# Side-chain recognition between a nanobody and a YlxR family protein

The target was a bacterial YlxR family protein: MTGKHIPIRTCVGCRRRDAQERLVRIAVDQGRPVVDPMRKRPGRGAYVHADPVCATRAVRGRGLARGLRLGGAIPTDSQHLLLDQLMGEIAIESRRQ

The starting nanobody, numbered sequentially along its chain: QVQLVESGGGLVQPRGSLRLSCAASGFTSNIFLMSWYRQAPGKEREMVSTILIGSGRANYSDSVKGRFTISRDNAKNTVYLHMNSLKPEDTAVYYCNAYDDDDTPWGQGTQVTVSS

Here is the predicted structure of the unmutated complex.
């Protein structure tokens, strides 16, 4: 039986590969990272596990900025906002189960 | 450099309650996430609960959801784990950890023993 191919992406937090469905996409809007839970935004994306440690590593380290080809570190205010948005996606996905 | 001290463990009866504390000292301004992990004998360390220091948003593993509550007191740089409806399988050494720029090393932890 031929099934649909599930894209495999690398988590920018932990650097492990996983099915795209287990990851949250982050895209760029006007030079700023934004959470893209529906995977509908155009352009370059980065992926991170729906997991608090992976999310924190990706946002605080260089993984997310590097994966999105941002010109420098994500400002601290933006880091806090992005982490809160990512943690909200984790809670939403847990509630759906 | 951040230092973390866990406390509040002990021996408790099934269905009992316990409150663990994780006090952070040192240079704490860059802590974004604090978490509780536990390790039972012969098992790998597992996540129990996390809290974002900025927003207070918390997450729980399925094994403790509905029974444990994580909370913070930012004025005291302290995070609490309120454990209710304790079961023998909750017996473990409990560790707190803080994610910051330099990754805080694991401490000694605090033992929780739920008598069967």
């Amino acid at each position: 039986m031929t099934g649909k191919h599930i894209p495999i992406r690398t988590c920018v937090g932990c650097r492990r590969r996983d099915a795209q469905e287990r990851l949250v996409r982050i895209a760029v809007d006007q030079g700023r990272p934004v959470v893209d839970p529906m995977r509908k935004r155009p352009g370059r994306g980065a992926y991170v596990h729906a997991d608090p440690v992976c999310a924190t590593r990706a946002v605080r380290g260089r993984g997310l900025a590097r994966g999105l080809r941002l010109g420098g570190a994500i400002p601290t205010d933006s880091q806090h906002l992005l982490l809160d948005q990512l943690m909200g996606e984790i809670a939403i996905e847990s509630r759906r189960q | 450099q951040v230092q973390l001290v866990e406390s509040g463990g002990g021996l408790v009866q099934p269905r009992g309650s316990l409150r663990l504390s994780c006090a952070a000292s040192g240079f704490t301004s860059n802590i974004f996430l604090m978490s509780w992990y536990r390790q039972a004998p012969g098992k790998e360390r597992e996540m129990v609960s996390t809290i974002l220091i900025g927003s207070g948003r918390a997450n729980y593993s399925d094994s403790v959801k509905g029974r444990f509550t994580i909370s913070r007191d930012n004025a005291k740089n302290t995070v609490y784990l309120h454990m209710n409806s304790l079961k023998p399988e909750d017996t473990a050494v409990y560790y707190c950890n803080a994610y910051d720029d330099d990754d805080t090393p694991w401490g000694q932890g605090t033992q929780v023993t739920v008598s069967s």

All structures and outcomes here are computed predictions, not measurements.

## 1. R57→Y

In the starting design, the first reference, binder R57 in CDR2 formed a salt bridge with target D84 and lay against M87 and G88. The change was predicted to be harmful. No reliable pose emerged, but a rigid aromatic ring may have fitted poorly where a flexible chain had been.

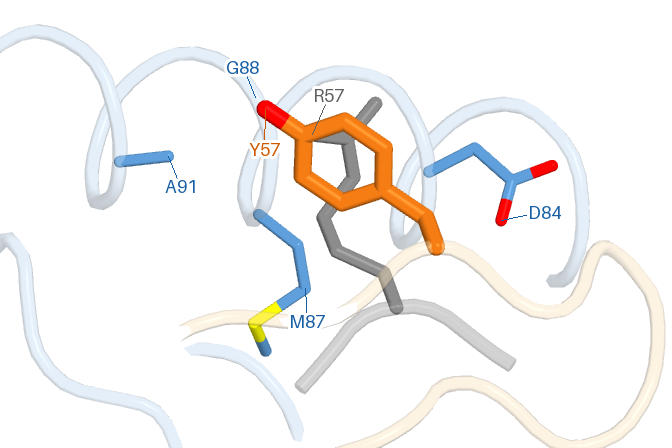
R57→Y near target D84, M87 and G88, with the old side chain gray, the new one orange and target residues blue. Dashes in these pictures mark polar contacts in a single prediction; some don't hold up in repeat predictions, and the text doesn't count them.

## 2. F32→W, R57→I and Y99→I

F32 in CDR1 touched target R60, Q79, H80 and L83, while Y99 in CDR3 met target T56, R57 and R60. Binder R57 held its salt bridge. Together the changes were predicted to be harmless, and the reference stood.

The pose shifted. W32 kept the same partners, I57 rested against D84, and I99 met V53 and T56. Binder L33 reached V53, and binder T104 hydrogen-bonded to target R57. These gains may have offset the lost salt bridge.

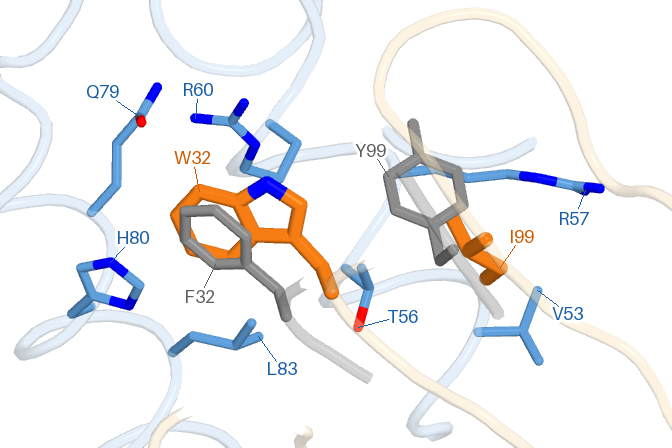
F32→W and Y99→I among target V53, T56, R57, R60, Q79, H80 and L83.

## 3. F32→Q and R57→Y

The replaced residues were the ring beside target H80 and L83 and the arginine paired with D84. This variant ranked far lower and could not be placed with confidence. It fell further than R57→Y alone, suggesting that polar glutamine was a poor substitute for a broad aromatic face.

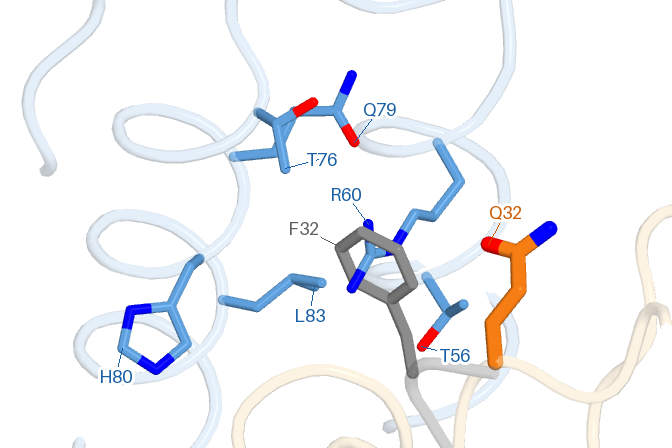
F32→Q near target R60, Q79, H80 and L83.

## 4. L52→V, R57→M and D100→F

In CDR2, L52 covered target L83, D84 and M87, near binder R57's salt bridge. D100 in CDR3 only grazed target R60. The combination was predicted to be harmful, and its pose was uncertain. Valine's shorter reach may have loosened the hydrophobic contact, though no single change could be blamed.

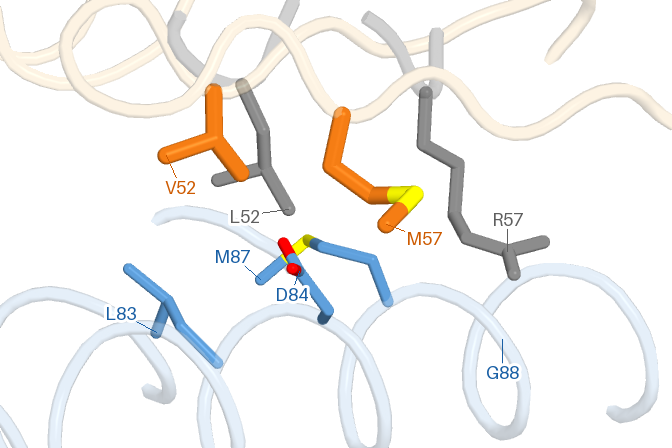
L52→V and R57→M beside target L83, D84, M87 and G88.

## 5. F32→W and T104→E

F32 lay among target R60, Q79, H80 and L83, whereas T104 in CDR3 had no lasting contact. The pair was predicted to be helpful, and the variant became the reference.

W32 extended the ring's contacts to T76, and E104 formed a salt bridge with target R57. Binder L33 also reached V53, and framework K65 hydrogen-bonded to target S94. A wider ring and a complementary charge were both plausible contributors.

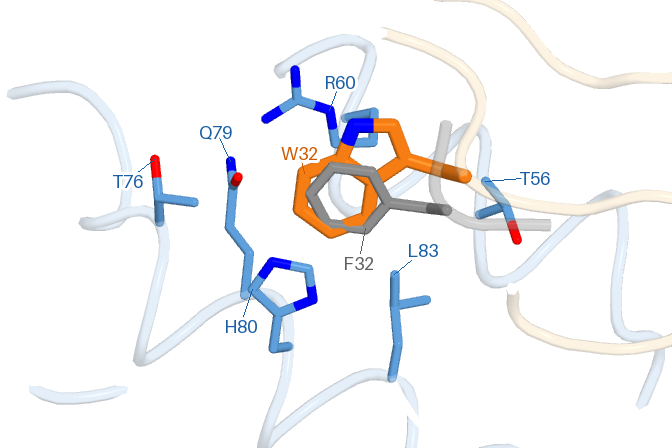
F32→W surrounded by target R60, T76, Q79, H80 and L83.

## 6. M34→V, G54→H and R57→T

Neither M34 in CDR1 nor G54 in CDR2 touched the target consistently. Binder R57 engaged D84 through both charge and a backbone hydrogen bond, and lay along M87 and G88. The variant ranked far higher, so all three changes entered the reference.

H54 settled against target H80, while V34 remained out of contact. T57 hydrogen-bonded to D84 and touched M87, and binder L52 picked up D84. The salt bridge was thus dispensable in this setting. Histidine probably added useful surface, but the individual contributions were not separated.

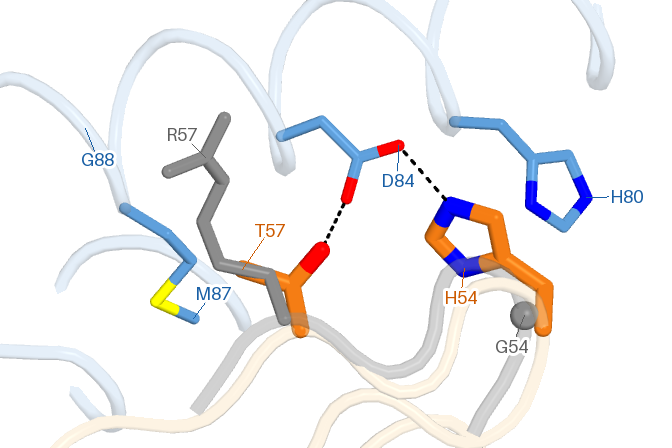
R57→T and G54→H along target H80, D84, M87 and G88.

## 7. W32→G, S55→T and D101→E

W32 spanned the patch from target R60 to L83, S55 in CDR2 hydrogen-bonded to D84, and D101 in CDR3 paired with R60. These changes were predicted to be very harmful, leaving no dependable pose. Removing the whole ring was the likeliest cause, although the two conservative changes might also have disturbed polar contacts.

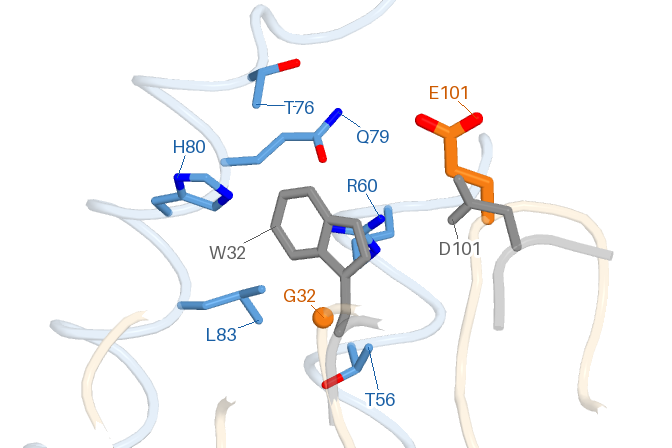
W32→G and D101→E near target R60, T76, Q79, H80 and L83.

## 8. L33→V

L33 in CDR1 nestled against target P52, V53 and T56. With this one change, the design ranked far lower. V33 retained only T56, and binder N59 also lost its contact with P52. Valine is hydrophobic too, but it is shorter and branches closer to the backbone, so it apparently could not fill leucine's space.

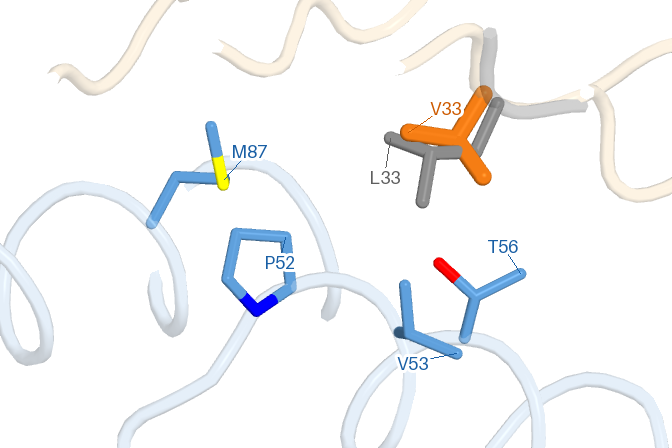
L33→V facing target P52, V53, T56 and M87.

## 9. Y99→R

Y99 rested on target T56, R57 and R60. Arginine here was predicted to be very harmful, and the model found no convincing pose. Placing a positive charge beside two target arginines probably caused repulsion, while also sacrificing nonpolar surface.

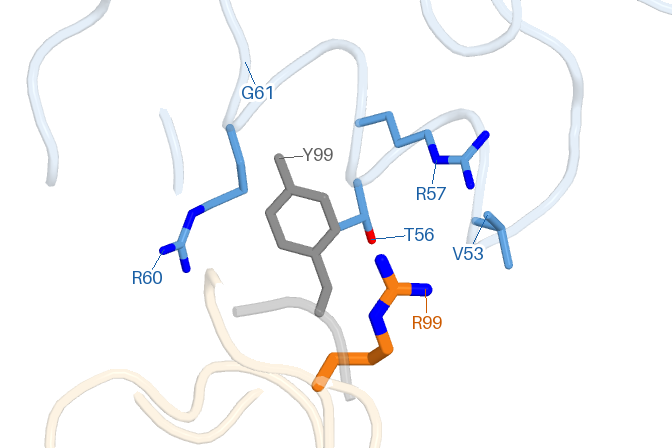
Y99→R next to target T56, R57 and R60.

## 10. W32→T, T50→M and Y99→E

W32 and Y99 both bordered target R60, and T50 in CDR2 touched P52. The variant ranked far below the reference, with its placement unresolved. Glutamate offered a complementary charge, but that did not rescue the combination. Losing both rings, or crowding P52 with methionine, could have been responsible.

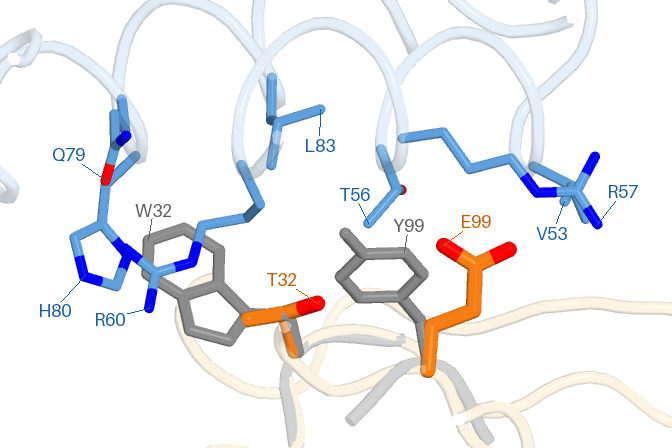
Y99→E and W32→T, laid onto the earlier design's pose, near target T56, R57, R60, H80 and L83.

## 11. W32→F, S35→I and L52→S

W32 lay by target H80 and L83, S35 in CDR1 brushed V53, and L52 covered L83, D84 and M87. The set was predicted to be very harmful and gave no trustworthy pose. Since phenylalanine had served at position 32 originally, suspicion fell more on the small polar serine at 52 or the added bulk at 35.

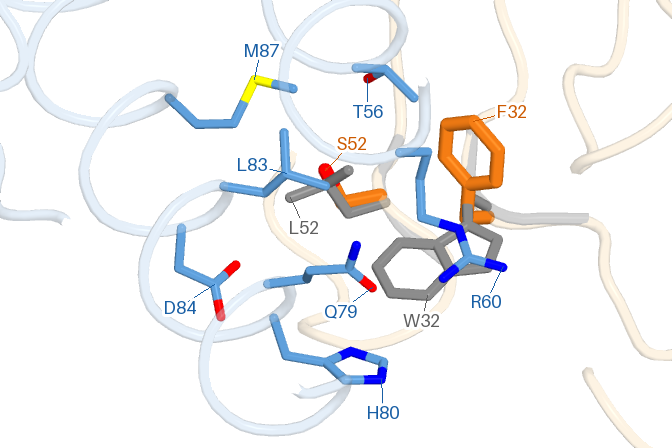
W32→F and L52→S, laid onto the earlier design's pose, near target R60, H80, L83, D84 and M87.

## 12. E104→F

E104 formed a salt bridge with target R57. Its replacement was predicted to be harmless, and the reference kept glutamate. F104 leaned on V53 instead, and framework M47 reached P52, while the binder's N59 and K65 lost their contacts with P52 and S94. Nonpolar contact seemed to compensate for the missing charge pair.

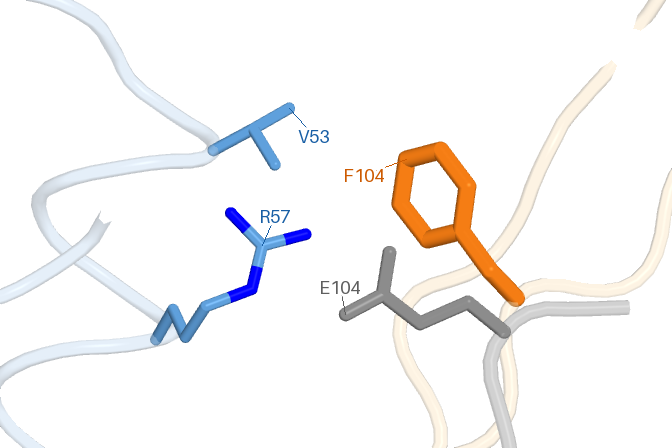
E104→F beside target V53 and R57.

## 13. L33→S and Y99→R

L33 and Y99 shared target T56, with the leucine extending toward P52 and the tyrosine toward R60. This variant ranked far lower and lacked a credible pose. Y99→R had already done so alone, so the cost of serine could not be judged separately.

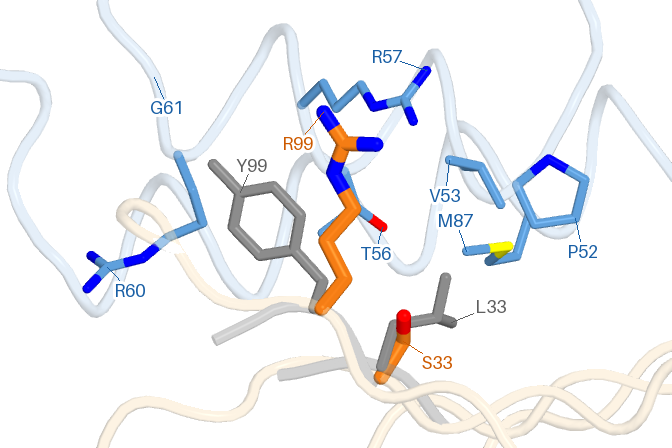
Y99→R and L33→S, laid onto the earlier design's pose, near target P52, V53, T56, R57 and R60.

## 14. L33→A, S55→L and D101→Y

L33 met target P52, V53 and T56, while S55 and D101 made polar contacts with D84 and R60, respectively. The changes were predicted to be very harmful, and the pose remained doubtful. Alanine shortened position 33 even more than valine had, which may have sufficed, though a hydroxyl and a negative charge were lost as well.

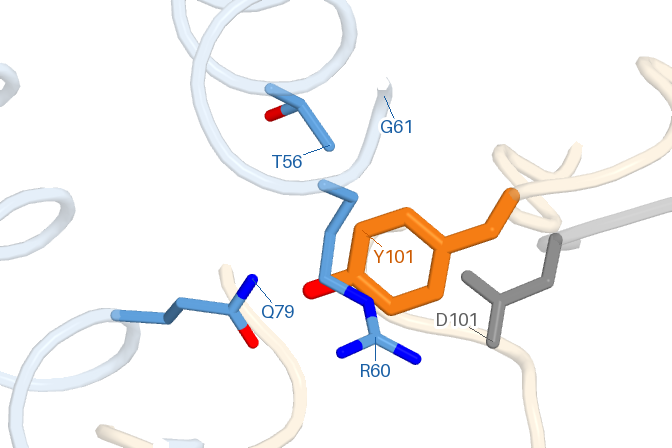
D101→Y, laid onto the earlier design's pose, near target T56, R60, G61 and Q79.

## 15. Y99→I

The tyrosine lay across target T56, R57 and R60. Isoleucine was predicted to be helpful, and this variant became the reference.

I99 touched V53, T56 and R60. Binder W32 exchanged T76 for T56, and H54 gained L83 and D84, while L33 gave up P52 and L52 gave up D84. A compact hydrophobic side chain probably suited V53 and the methyl group of T56, letting neighboring residues resettle.

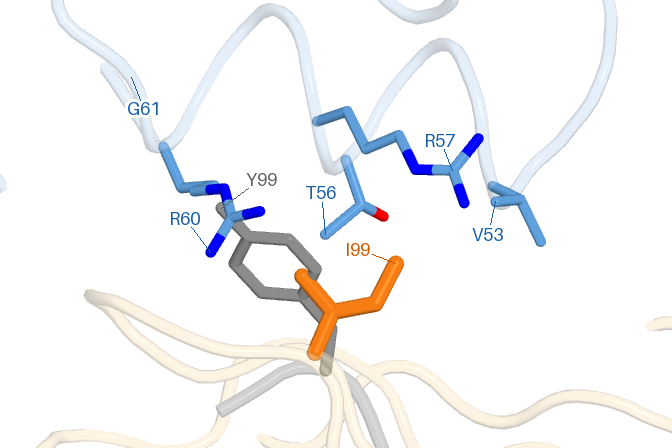
Y99→I among target V53, T56, R57 and R60.

## 16. W32→F

W32 now contacted target T56, R60, Q79, H80 and L83. Restoring phenylalanine was predicted to be harmless, and the reference retained tryptophan. F32 kept all those partners. Binder L33 regained P52, while I99 lost V53 and D101 lost a backbone hydrogen bond to R60. Either ring appeared sufficient for this patch.

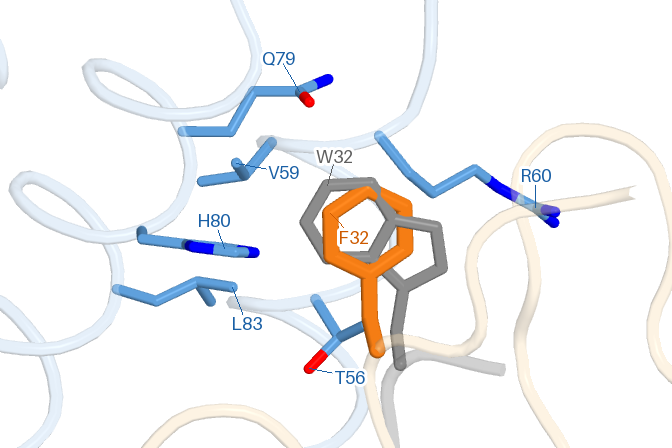
W32→F among target T56, R60, Q79, H80 and L83.

## The resulting design

Variant 15 was the best overall, ranking far higher than the start with a confidently predicted interface. It carried F32→W, M34→V, G54→H, R57→T, Y99→I and T104→E.

Its sequence was: QVQLVESGGGLVQPRGSLRLSCAASGFTSNIWLVSWYRQAPGKEREMVSTILIHSGTANYSDSVKGRFTISRDNAKNTVYLHMNSLKPEDTAVYYCNAIDDDDEPWGQGTQVTVSS

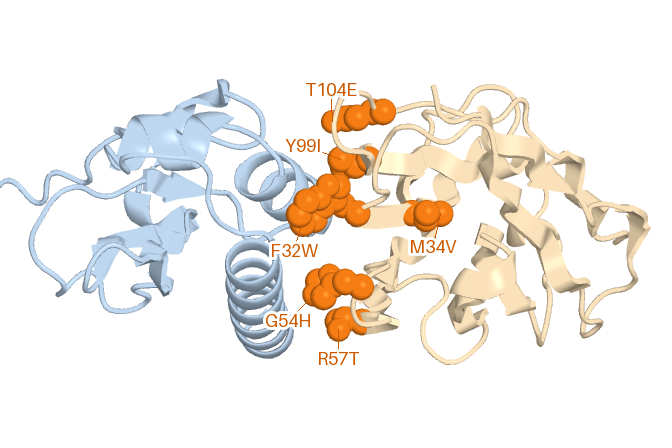
The final complex, with the target pale blue, the binder pale orange and side chains that differ from the start as orange spheres.

## What the target asks of a binder

The predictions favored nonpolar coverage of the target's helical surface. Binder position 32 suited an aromatic ring, either tryptophan or phenylalanine, against target R60, H80 and L83. Beside target V53 and T56, position 33 needed leucine's reach, and position 99 did better with isoleucine than tyrosine.

In CDR2, the favored arrangement placed L52 on target L83 and M87, H54 against H80 with a hydrogen bond to D84, and a small T57 on M87, though none was tested alone. In CDR3, D100 and D101 made backbone hydrogen bonds with target R60. E104 paired with target R57 and R60, although phenylalanine had ranked similarly there.

The clearest things to avoid were a shorter side chain at binder position 33, arginine at 99 and tyrosine at 57. The predictions also disfavored small or polar residues at 32 and 52, but that evidence came only from combined changes.